Designing a minibinder against a HutD family protein

The target is a HutD family protein from Flavobacteriaceae: MKITKVSKNALNPTIWDGGETFEYFIYPENALYVNRNFLFRISVATITKAPSIFTRFENYQRFLLMLNGDLHVYQNGTEAFYNPNTIFKFDSNDTIQSFSEGADFNFMVHKNAIAHMIQANNTQVLSNSFVFIFAKESMNLSINNHEYHLQPNDLLVINNEQQQEIQINLHAMAIIGYCNKI

The starting binder has 65 residues: MSTEPPPFSAEQYRRHLENAREQFQSMVDSGELDDPKERALAKEDLEKFEAYVEHVIRTGKRPRP

Modelled complex:
């Protein structure tokens, strides 16, 4: 099991009209977002101009969480407004315009993989080959009795190729995602 | 888990439409939409959004899902 920390301040963002995007992780390692050849991708976007137009991706599902509050979207002809801390799961081939400004966390996964994203503040037990933990605030946690400290906007990636049992003890609310590499 | 939308503002919707058009043009200019299939889908999505905004401004109502 290999555990890696990714900090936002170590990343170079992609700048676009209305915001910037920090790519925290993409798998496989040689995949590129624009080539649509990834199994999964993790990013944080900072939005300063509404709306944000989402490029449509066939065969992908997406989990989105606003880091700063409410989510307001136009999705396939319908406007929707979601309470803070709502994980928005949707088909990446939907017509999406997001009216929300601020920061959002994104987990994009090819439909060949079964993926989950949750918010948790309690013990999690997983055995997936890929697990991540994202800190919204400074926090401590343990993974199989080893202690870790995360700053805000740190991502902890667990590569668990042998699919060993992973016990995560949380002491604050975090974003946790998981899937199997295929 | 959707909630009720905020109160209607025609000026805000017009600004959102202007910004969506600008973002689309920026993507064209930067080459992000050089694939003809991707450009056609993005243009279709913008046109749907234009029609939606025009409907909401004209009627003061959001269509039911």
């Amino acid at each position: 099991m290999k555990i890696t920390k990714v900090s936002k301040n170590a990343l170079n963002p992609t700048i676009w009209d209305g915001g910037e995007t920090f790519e925290y992780f993409i798998y496989p390692e040689n995949a590129l977002y624009v080539n649509r050849n990834f199994l999964f991708r993790i990013s944080v976007a900072t939005i300063t101009k509404a709306p944000s137009i989402f490029t449509r991706f066939e065969n992908y599902q997406r989990f989105l969480l606003m880091l700063n509050g409410d989510l307001h979207v136009y999705q396939n002809g319908t406007e929707a407004f979601y309470n803070p801390n709502t994980i928005f799961k949707f088909d990446s081939n939907d017509t999406i315009q997001s009216f929300s400004e601020g920061a959002d966390f994104n987990f994009m996964v090819h439909k060949n993989a079964i993926a989950h994203m949750i918010q948790a503040n309690n013990t999690q037990v997983l055995s997936n080959s890929f697990v991540f933990i994202f800190a919204k605030e400074s926090m401590n946690l343990s993974i199989n009795n080893h202690e870790y400290h995360l700053q805000p906007n740190d991502l902890l990636v667990i590569n668990n190729e042998q699919q060993q049992e992973i016990q995560i003890n949380l002491h604050a609310m975090a974003i946790i995602g998981y899937c199997n590499k295929i | 888990m959707s909630t009720e939308p905020p109160p209607f503002s025609a000026e805000q919707y017009r600004r959102h439409l202007e910004n969506a058009r600008e973002q689309f043009q920026s993507m064209v200019d930067s080459g992000e939409l050089d694939d003809p299939k991707e450009r056609a889908l993005a243009k279709e999505d913008l046109e749907k959004f234009e029609a939606y905004v025009e409907h909401v401004i004209r009627t003061g109502k959001r269509p039911r899902p």

The binder's first helix lies along target Lys49 to Ile53. Its second helix meets target Tyr74 and Phe99, along with the charged Arg36, Arg56 and Glu58. Both binder tails reach the target strand running through Glu79 and Phe81.

All structures and changes in binding here are computed predictions, unconfirmed by measurement. Each variant mutates the parent, meaning the best binder so far, and replaces it only by improving on it.

1. How does Gln23Ile, in the first helix, compare with the parent? Result: it is predicted to perform far worse. Binder Gln23 rests against target Ser52 and Ile53 and hydrogen-bonds to the Ile53 backbone. Isoleucine's branched, nonpolar side chain cannot make that bond, which may help explain why no reliable complex emerges.

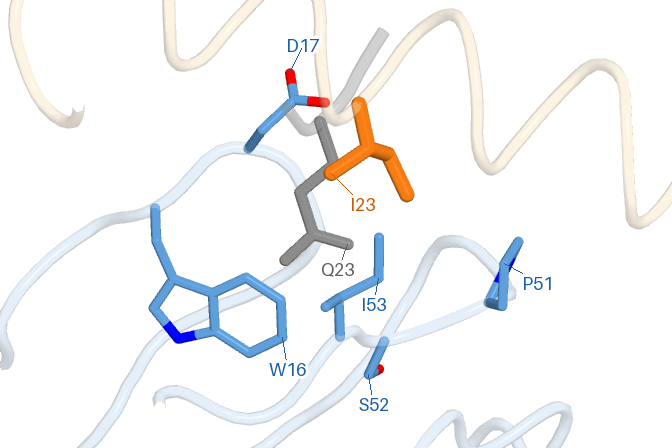
Gln23Ile, with the old side chain gray, the new one orange, and target Trp16, Asp17, Pro51, Ser52 and Ile53 blue. Throughout, dashed lines are the polar contacts of just the one model drawn; a bond that most other predictions lack is treated as absent in the text.

2. Does the Asp45Asn variant hold the target as well as before? Result: no, its predicted hold is far weaker. In the second helix, Asp45 forms a salt bridge with target Arg56 and a hydrogen bond with target Thr95. Asparagine is similar in shape but neutral, and the variant has no dependable placement, suggesting that the charge matters.

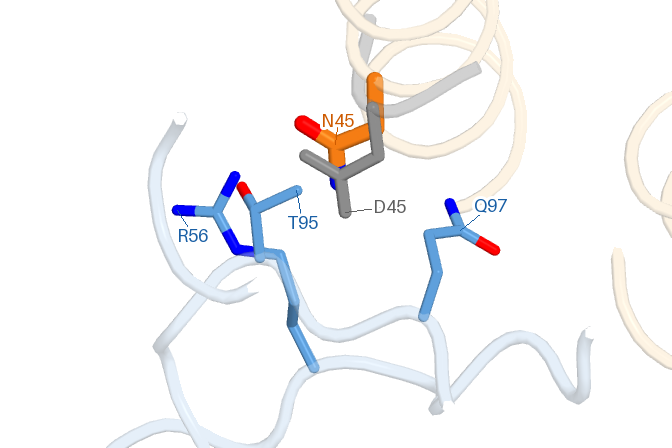
Asp45Asn laid onto the parent's pose, beside target Arg56, Thr95 and Gln97.

3. Would you expect Glu22Phe to help the binder engage? Result: no, it is expected to hinder engagement severely. Glu22, in the first helix, pairs with target Lys49. Phenylalanine offers bulk without a complementary charge, a plausible reason that the binding mode becomes uncertain.

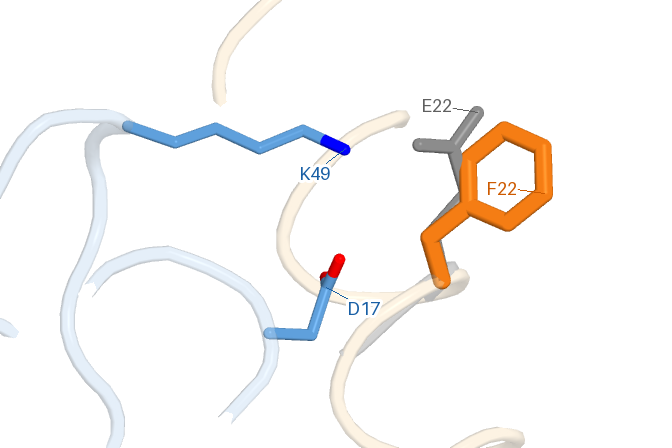
Glu22Phe beside target Asp17 and Lys49.

4. If Asn19Tyr were the only change, would binding stay the same? Result: no, predicted binding drops sharply. Asn19, in the first helix, touches target Lys49 and hydrogen-bonds to the backbone of target Ala50. The variant yields no convincing complex, perhaps because tyrosine is too long for this close approach.

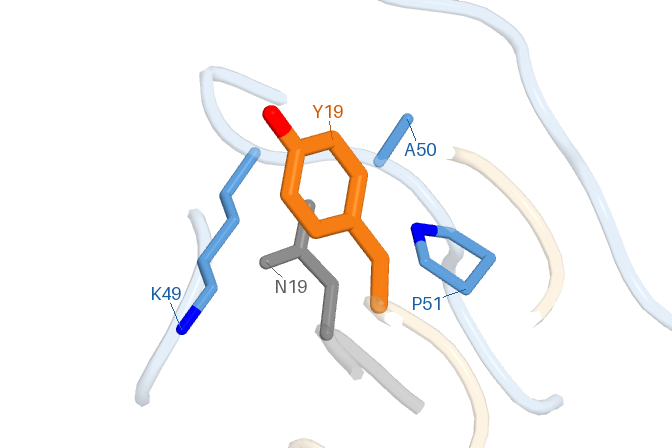
Asn19Tyr beside target Lys49, Ala50 and Pro51.

5. Is His16Tyr bad news for binding? Result: no, predicted binding rises, and this variant becomes the parent. From the first helix, either ring lies against target Ala50, Pro51 and Phe99, but tyrosine may cover this nonpolar patch better. Binder Gln23 also gains a hydrogen bond to the target Asp17 backbone and binder Met27 reaches target Ile53, while binder Thr3 loses one bond to target Phe81.

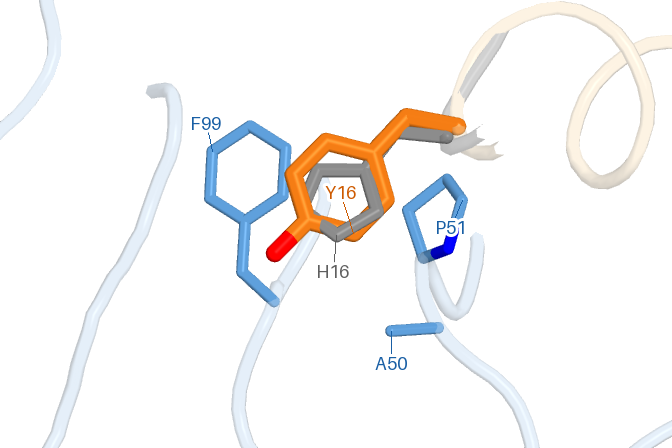
His16Tyr beside target Ala50, Pro51 and Phe99.

6. How does Pro6Leu, in the N-terminal tail, affect the binder? Result: it is predicted to roughly match the parent. Proline touches target Phe81, whereas leucine finds no lasting partner. Binder Pro7 and Phe8 now meet target His72, and Phe8 also meets target Phe99, possibly offsetting losses here and elsewhere. The parent keeps Pro6.

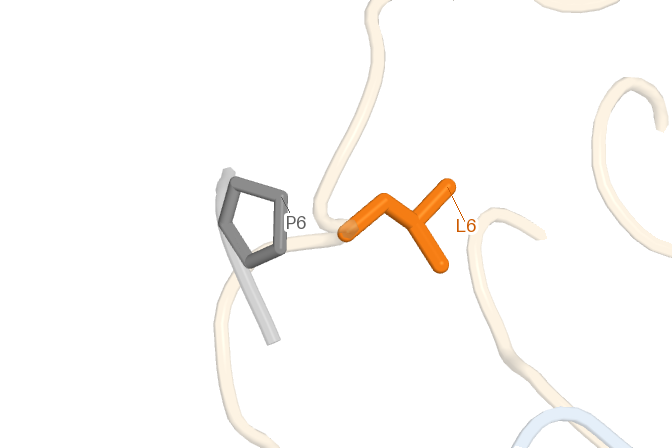
Pro6Leu, with the parent laid onto the new pose and no target residue near enough to draw.

7. Does Glu22Ala/Gln23Met hold on as well as the parent? Result: no, it is predicted to hold less well. Alanine gives up the salt bridge to target Lys49. Methionine still touches target Ser52 and Ile53 and adds Trp16, but the hydrogen bonds to the target backbone at Asp17 and Ile53 disappear. Either polar loss could be responsible.

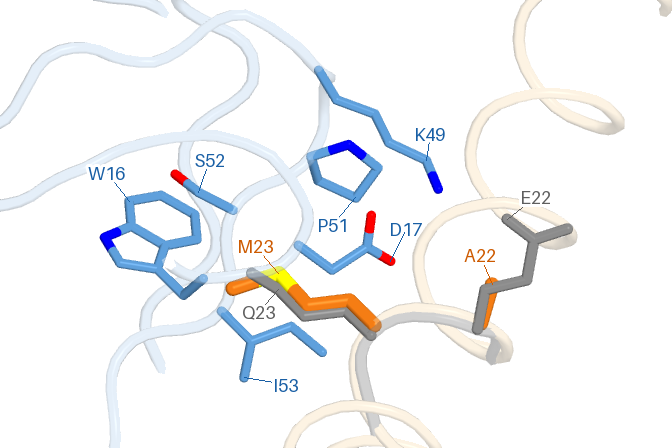
Glu22Ala/Gln23Met beside target Trp16, Asp17, Lys49, Pro51, Ser52 and Ile53.

8. Should Thr3Val help the binder engage? Result: no, modelled engagement is about unchanged, and Thr3 stays. Both residues pair this tail's backbone with that of target Phe81 and touch target Asn83. Valine also leans on Phe81, to no evident benefit. A backbone bond can plausibly accommodate either of these similarly shaped side chains.

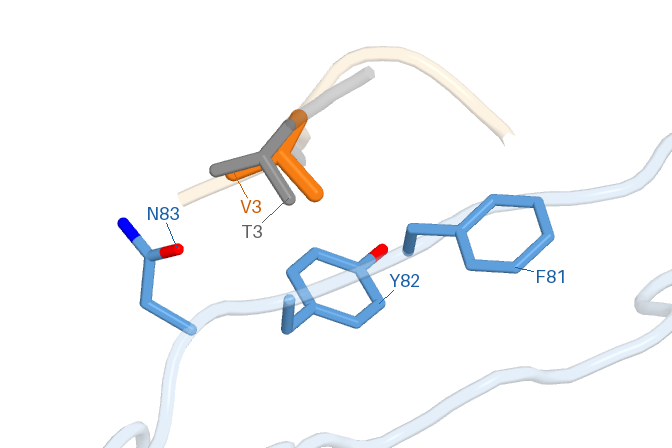
Thr3Val beside target Phe81, Tyr82 and Asn83.

9. With Phe49Trp as the only difference, would binding remain the same? Result: no, it is predicted to decrease greatly. Phe49, in the second helix, nestles among target Pro51, Tyr74, Gln97 and Phe99. Tryptophan loses the Tyr74 contact here, and binder Tyr52 leaves target Gly77. The larger ring may fit this site poorly.

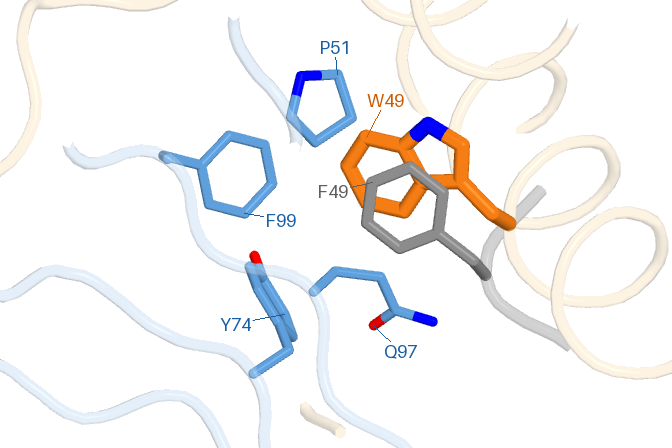
Phe49Trp among target Pro51, Tyr74, Gln97 and Phe99.

10. Does Pro65Arg spell trouble for binding? Result: no, computed binding improves, and the mutation is carried forward. The terminal proline only grazes target Thr78, whereas arginine hydrogen-bonds to target Gln75. Binder residues 63 and 65 both gain backbone bonds with target Glu79, although binder Arg62 loses its salt bridge there. Unlike proline, arginine has a backbone NH, which may help the tail pair with the target strand.

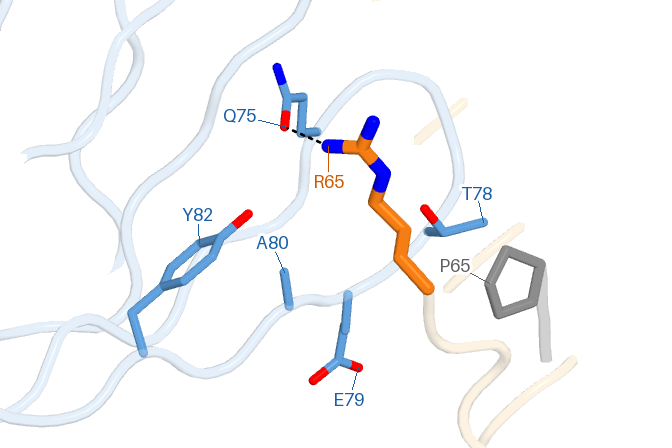
Pro65Arg, with the parent laid onto the new pose, beside target Gln75, Thr78, Glu79, Ala80 and Tyr82.

11. How does Ser26Ala/Phe49Trp fare against the parent? Result: it is predicted to underperform. In the first helix, alanine touches target Asp17 as serine does, and tryptophan retains phenylalanine's contacts with target Tyr74, Gln97 and Phe99. The contacts do not explain the decline, though variant 9 casts suspicion on tryptophan.

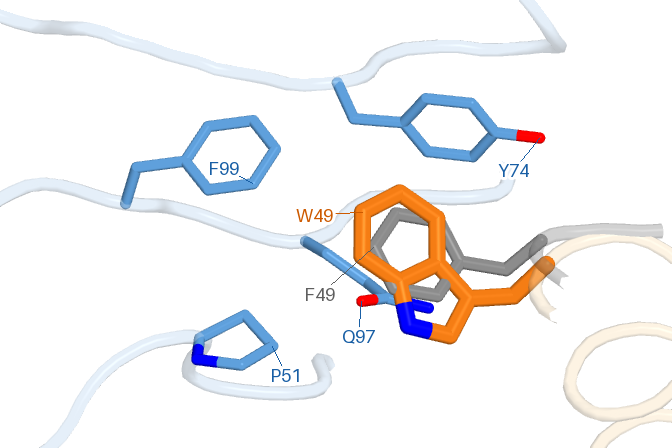
Phe49Trp beside target Pro51, Tyr74, Gln97 and Phe99.

12. Does Pro6Ala/Arg62Thr keep the parent's grip? Result: no, the predicted grip weakens. In the two tails, Pro6 contacts target His72 and Phe81, and Arg62 lies against target Glu79. Neither smaller replacement keeps a steady contact, and binder Lys37 loses its salt bridge to target Glu58. The two mutations' effects cannot be separated.

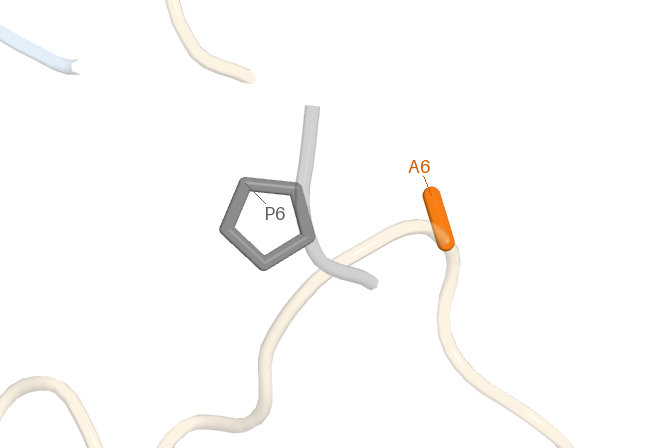
Pro6Ala, with the parent laid onto the new pose and no target residue within drawing range.

13. Would you expect Tyr16Glu/Asn19Leu to aid engagement? Result: no, it is predicted to hinder it greatly. No trustworthy bound arrangement is found. Glutamate puts a charge where tyrosine covers nonpolar target Ala50, Pro51 and Phe99, while leucine's side chain cannot reproduce asparagine's bond to the Ala50 backbone. Both may contribute.

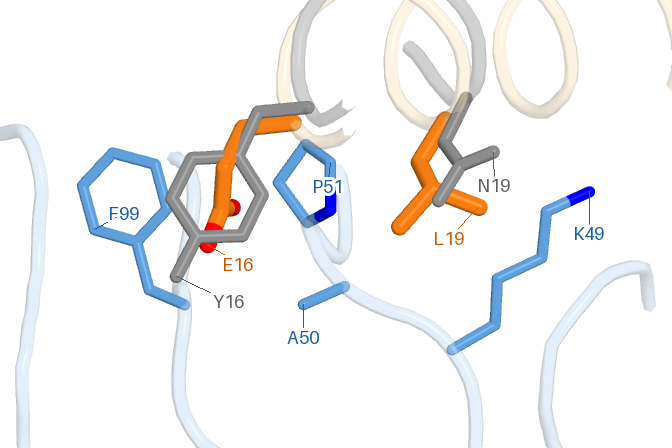
Tyr16Glu/Asn19Leu laid onto the parent's pose, beside target Lys49, Ala50, Pro51 and Phe99.

14. If only Glu32Ile/Phe49Leu set a variant apart, would binding be unchanged? Result: no, it is expected to decrease. Glu32, in the loop between the helices, hydrogen-bonds to target Thr55, while isoleucine makes no stable contact. Leucine at 49 keeps target Tyr74 and Gln97 but loses Phe99. Either loss might account for the decline.

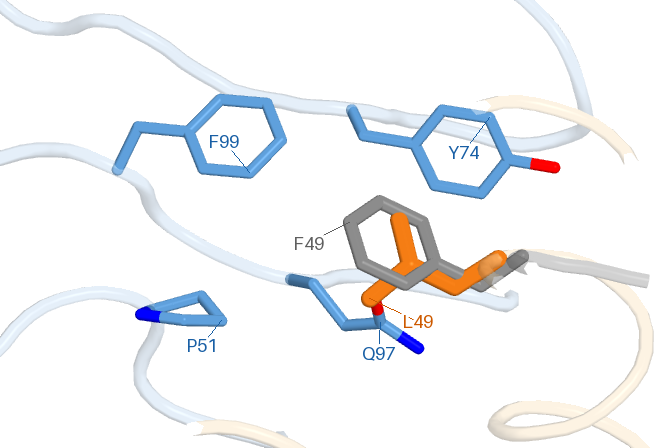
Phe49Leu beside target Pro51, Tyr74, Gln97 and Phe99.

15. Is Phe49Ile bad news for binding? Result: yes, predicted binding suffers badly. Like leucine, isoleucine touches target Tyr74 and Gln97 but misses Phe99. Binder Lys48 also approaches the like-charged target Arg56, although binder Glu44 gains a salt bridge to it. Together with the tryptophan variants, this suggests that the site prefers a flat ring of phenylalanine's size.

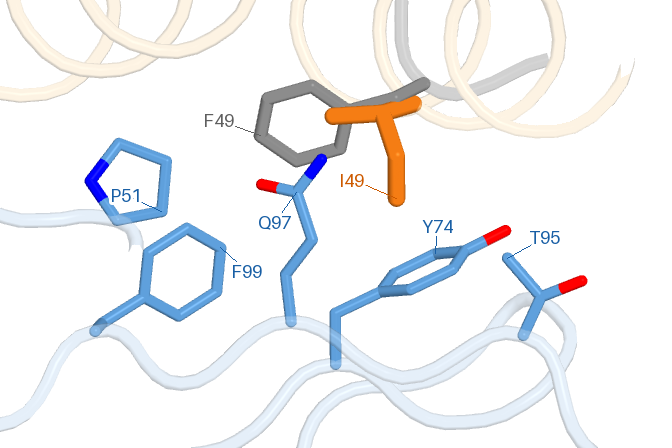
Phe49Ile beside target Pro51, Tyr74, Thr95, Gln97 and Phe99.

16. How does Ser2Lys/Tyr52Pro compare with the parent? Result: it is predicted to fall far short. Binder position 2 hardly meets the target either way. Binder Tyr52 lies against target Tyr74, Gly77 and Glu79 and hydrogen-bonds to Glu79. Proline loses all of this and may distort the second helix, making it the likelier cause, though it is not tested alone.

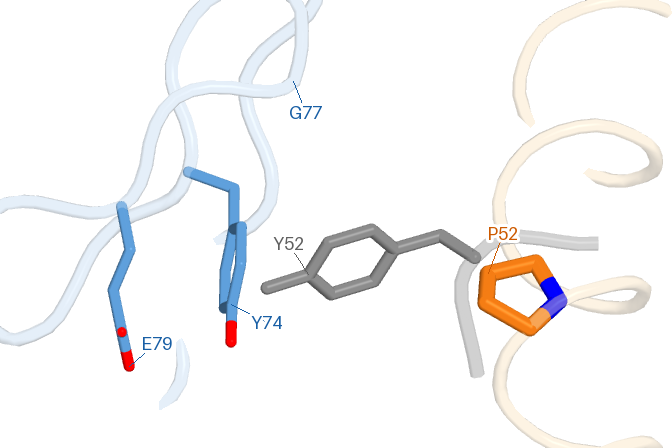
Tyr52Pro beside target Tyr74, Gly77 and Glu79.

17. Should Phe24Ala/Pro63Thr help the binder engage? Result: yes, it is predicted to help, and both mutations join the parent. Position 24, in the first helix, only brushes target Ile53 before and after. In the tail, Thr63 keeps the backbone bond to target Glu79 and adds contact with target Thr78. Binder Phe8 settles against target His72 and Phe99, and binder Gln23 bonds to the target Pro51 backbone, while binder Pro6 loses its contacts. Neither mutation can be credited alone.

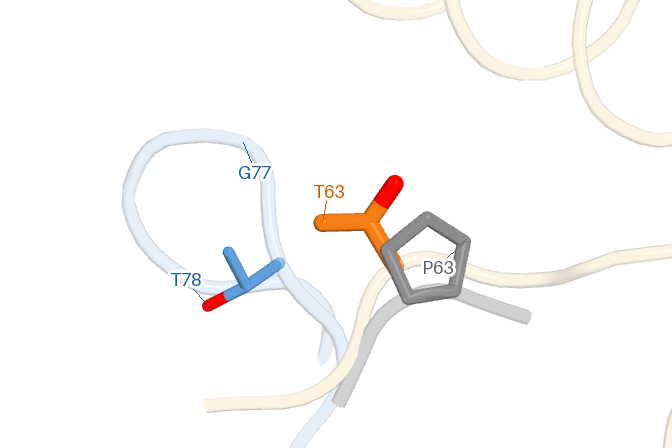
Pro63Thr beside target Gly77 and Thr78.

18. Does Phe8Lys/Ala24Phe hold the target as well as before? Result: no, its modelled hold is weaker. In the N-terminal tail, lysine keeps phenylalanine's contact with target His72 but loses target Phe99. The restored Phe24, like alanine, scarcely reaches target Ile53, and binder Gln23 loses its bond to target Pro51. Lost aromatic packing, the reversal at 24, or both may be responsible.

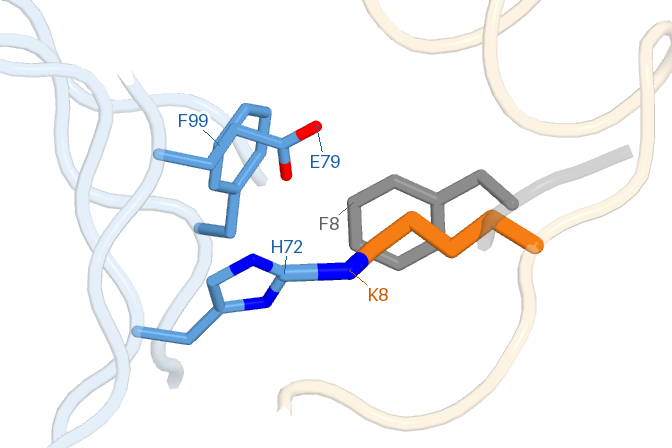
Phe8Lys beside target His72, Glu79 and Phe99.

The best design is variant 17, which carries His16Tyr/Phe24Ala/Pro63Thr/Pro65Arg and is predicted to bind far better than the starting binder.

Its sequence is: MSTEPPPFSAEQYRRYLENAREQAQSMVDSGELDDPKERALAKEDLEKFEAYVEHVIRTGKRTRR

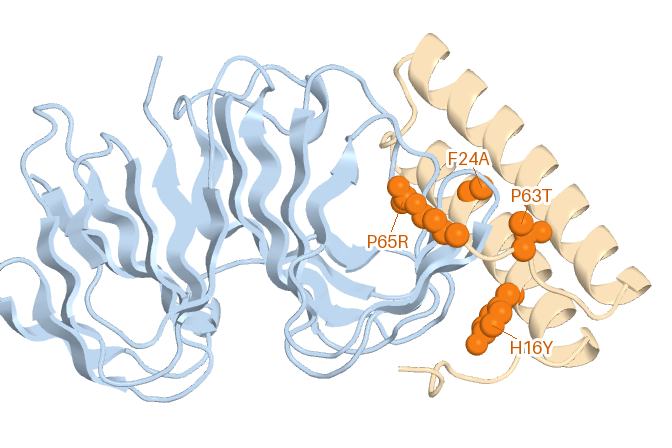
The final complex, with the target pale blue, the binder pale orange and the side chains that differ from the start as orange spheres.

In the binder's first helix, the predictions favor tyrosine at 16 over the nonpolar patch of target Ala50, Pro51 and Phe99. The next contact positions appear to need polar groups: Asn19 and Gln23 to hydrogen-bond with the target backbone, and Glu22 to pair with target Lys49. In the second helix, they favor a negative Asp45 facing target Arg56, Phe49 spanning target Tyr74 and Phe99, and probably Tyr52 bonding to target Glu79.

In the tails, they favor a C-terminus that pairs with the backbone of target Glu79, with Arg65 reaching target Gln75. Binder Thr63 and Ala24 are supported only as a pair, and Phe8 may be worth keeping, while positions 3 and 6 each tolerate a nonpolar substitution. The predictions argue against hydrophobic replacements for the first helix's polar contacts, neutralizing Asp45, and a larger ring or an aliphatic side chain at 49. Less directly, from paired mutations, they also warn against a negative charge at 16 and proline at 52.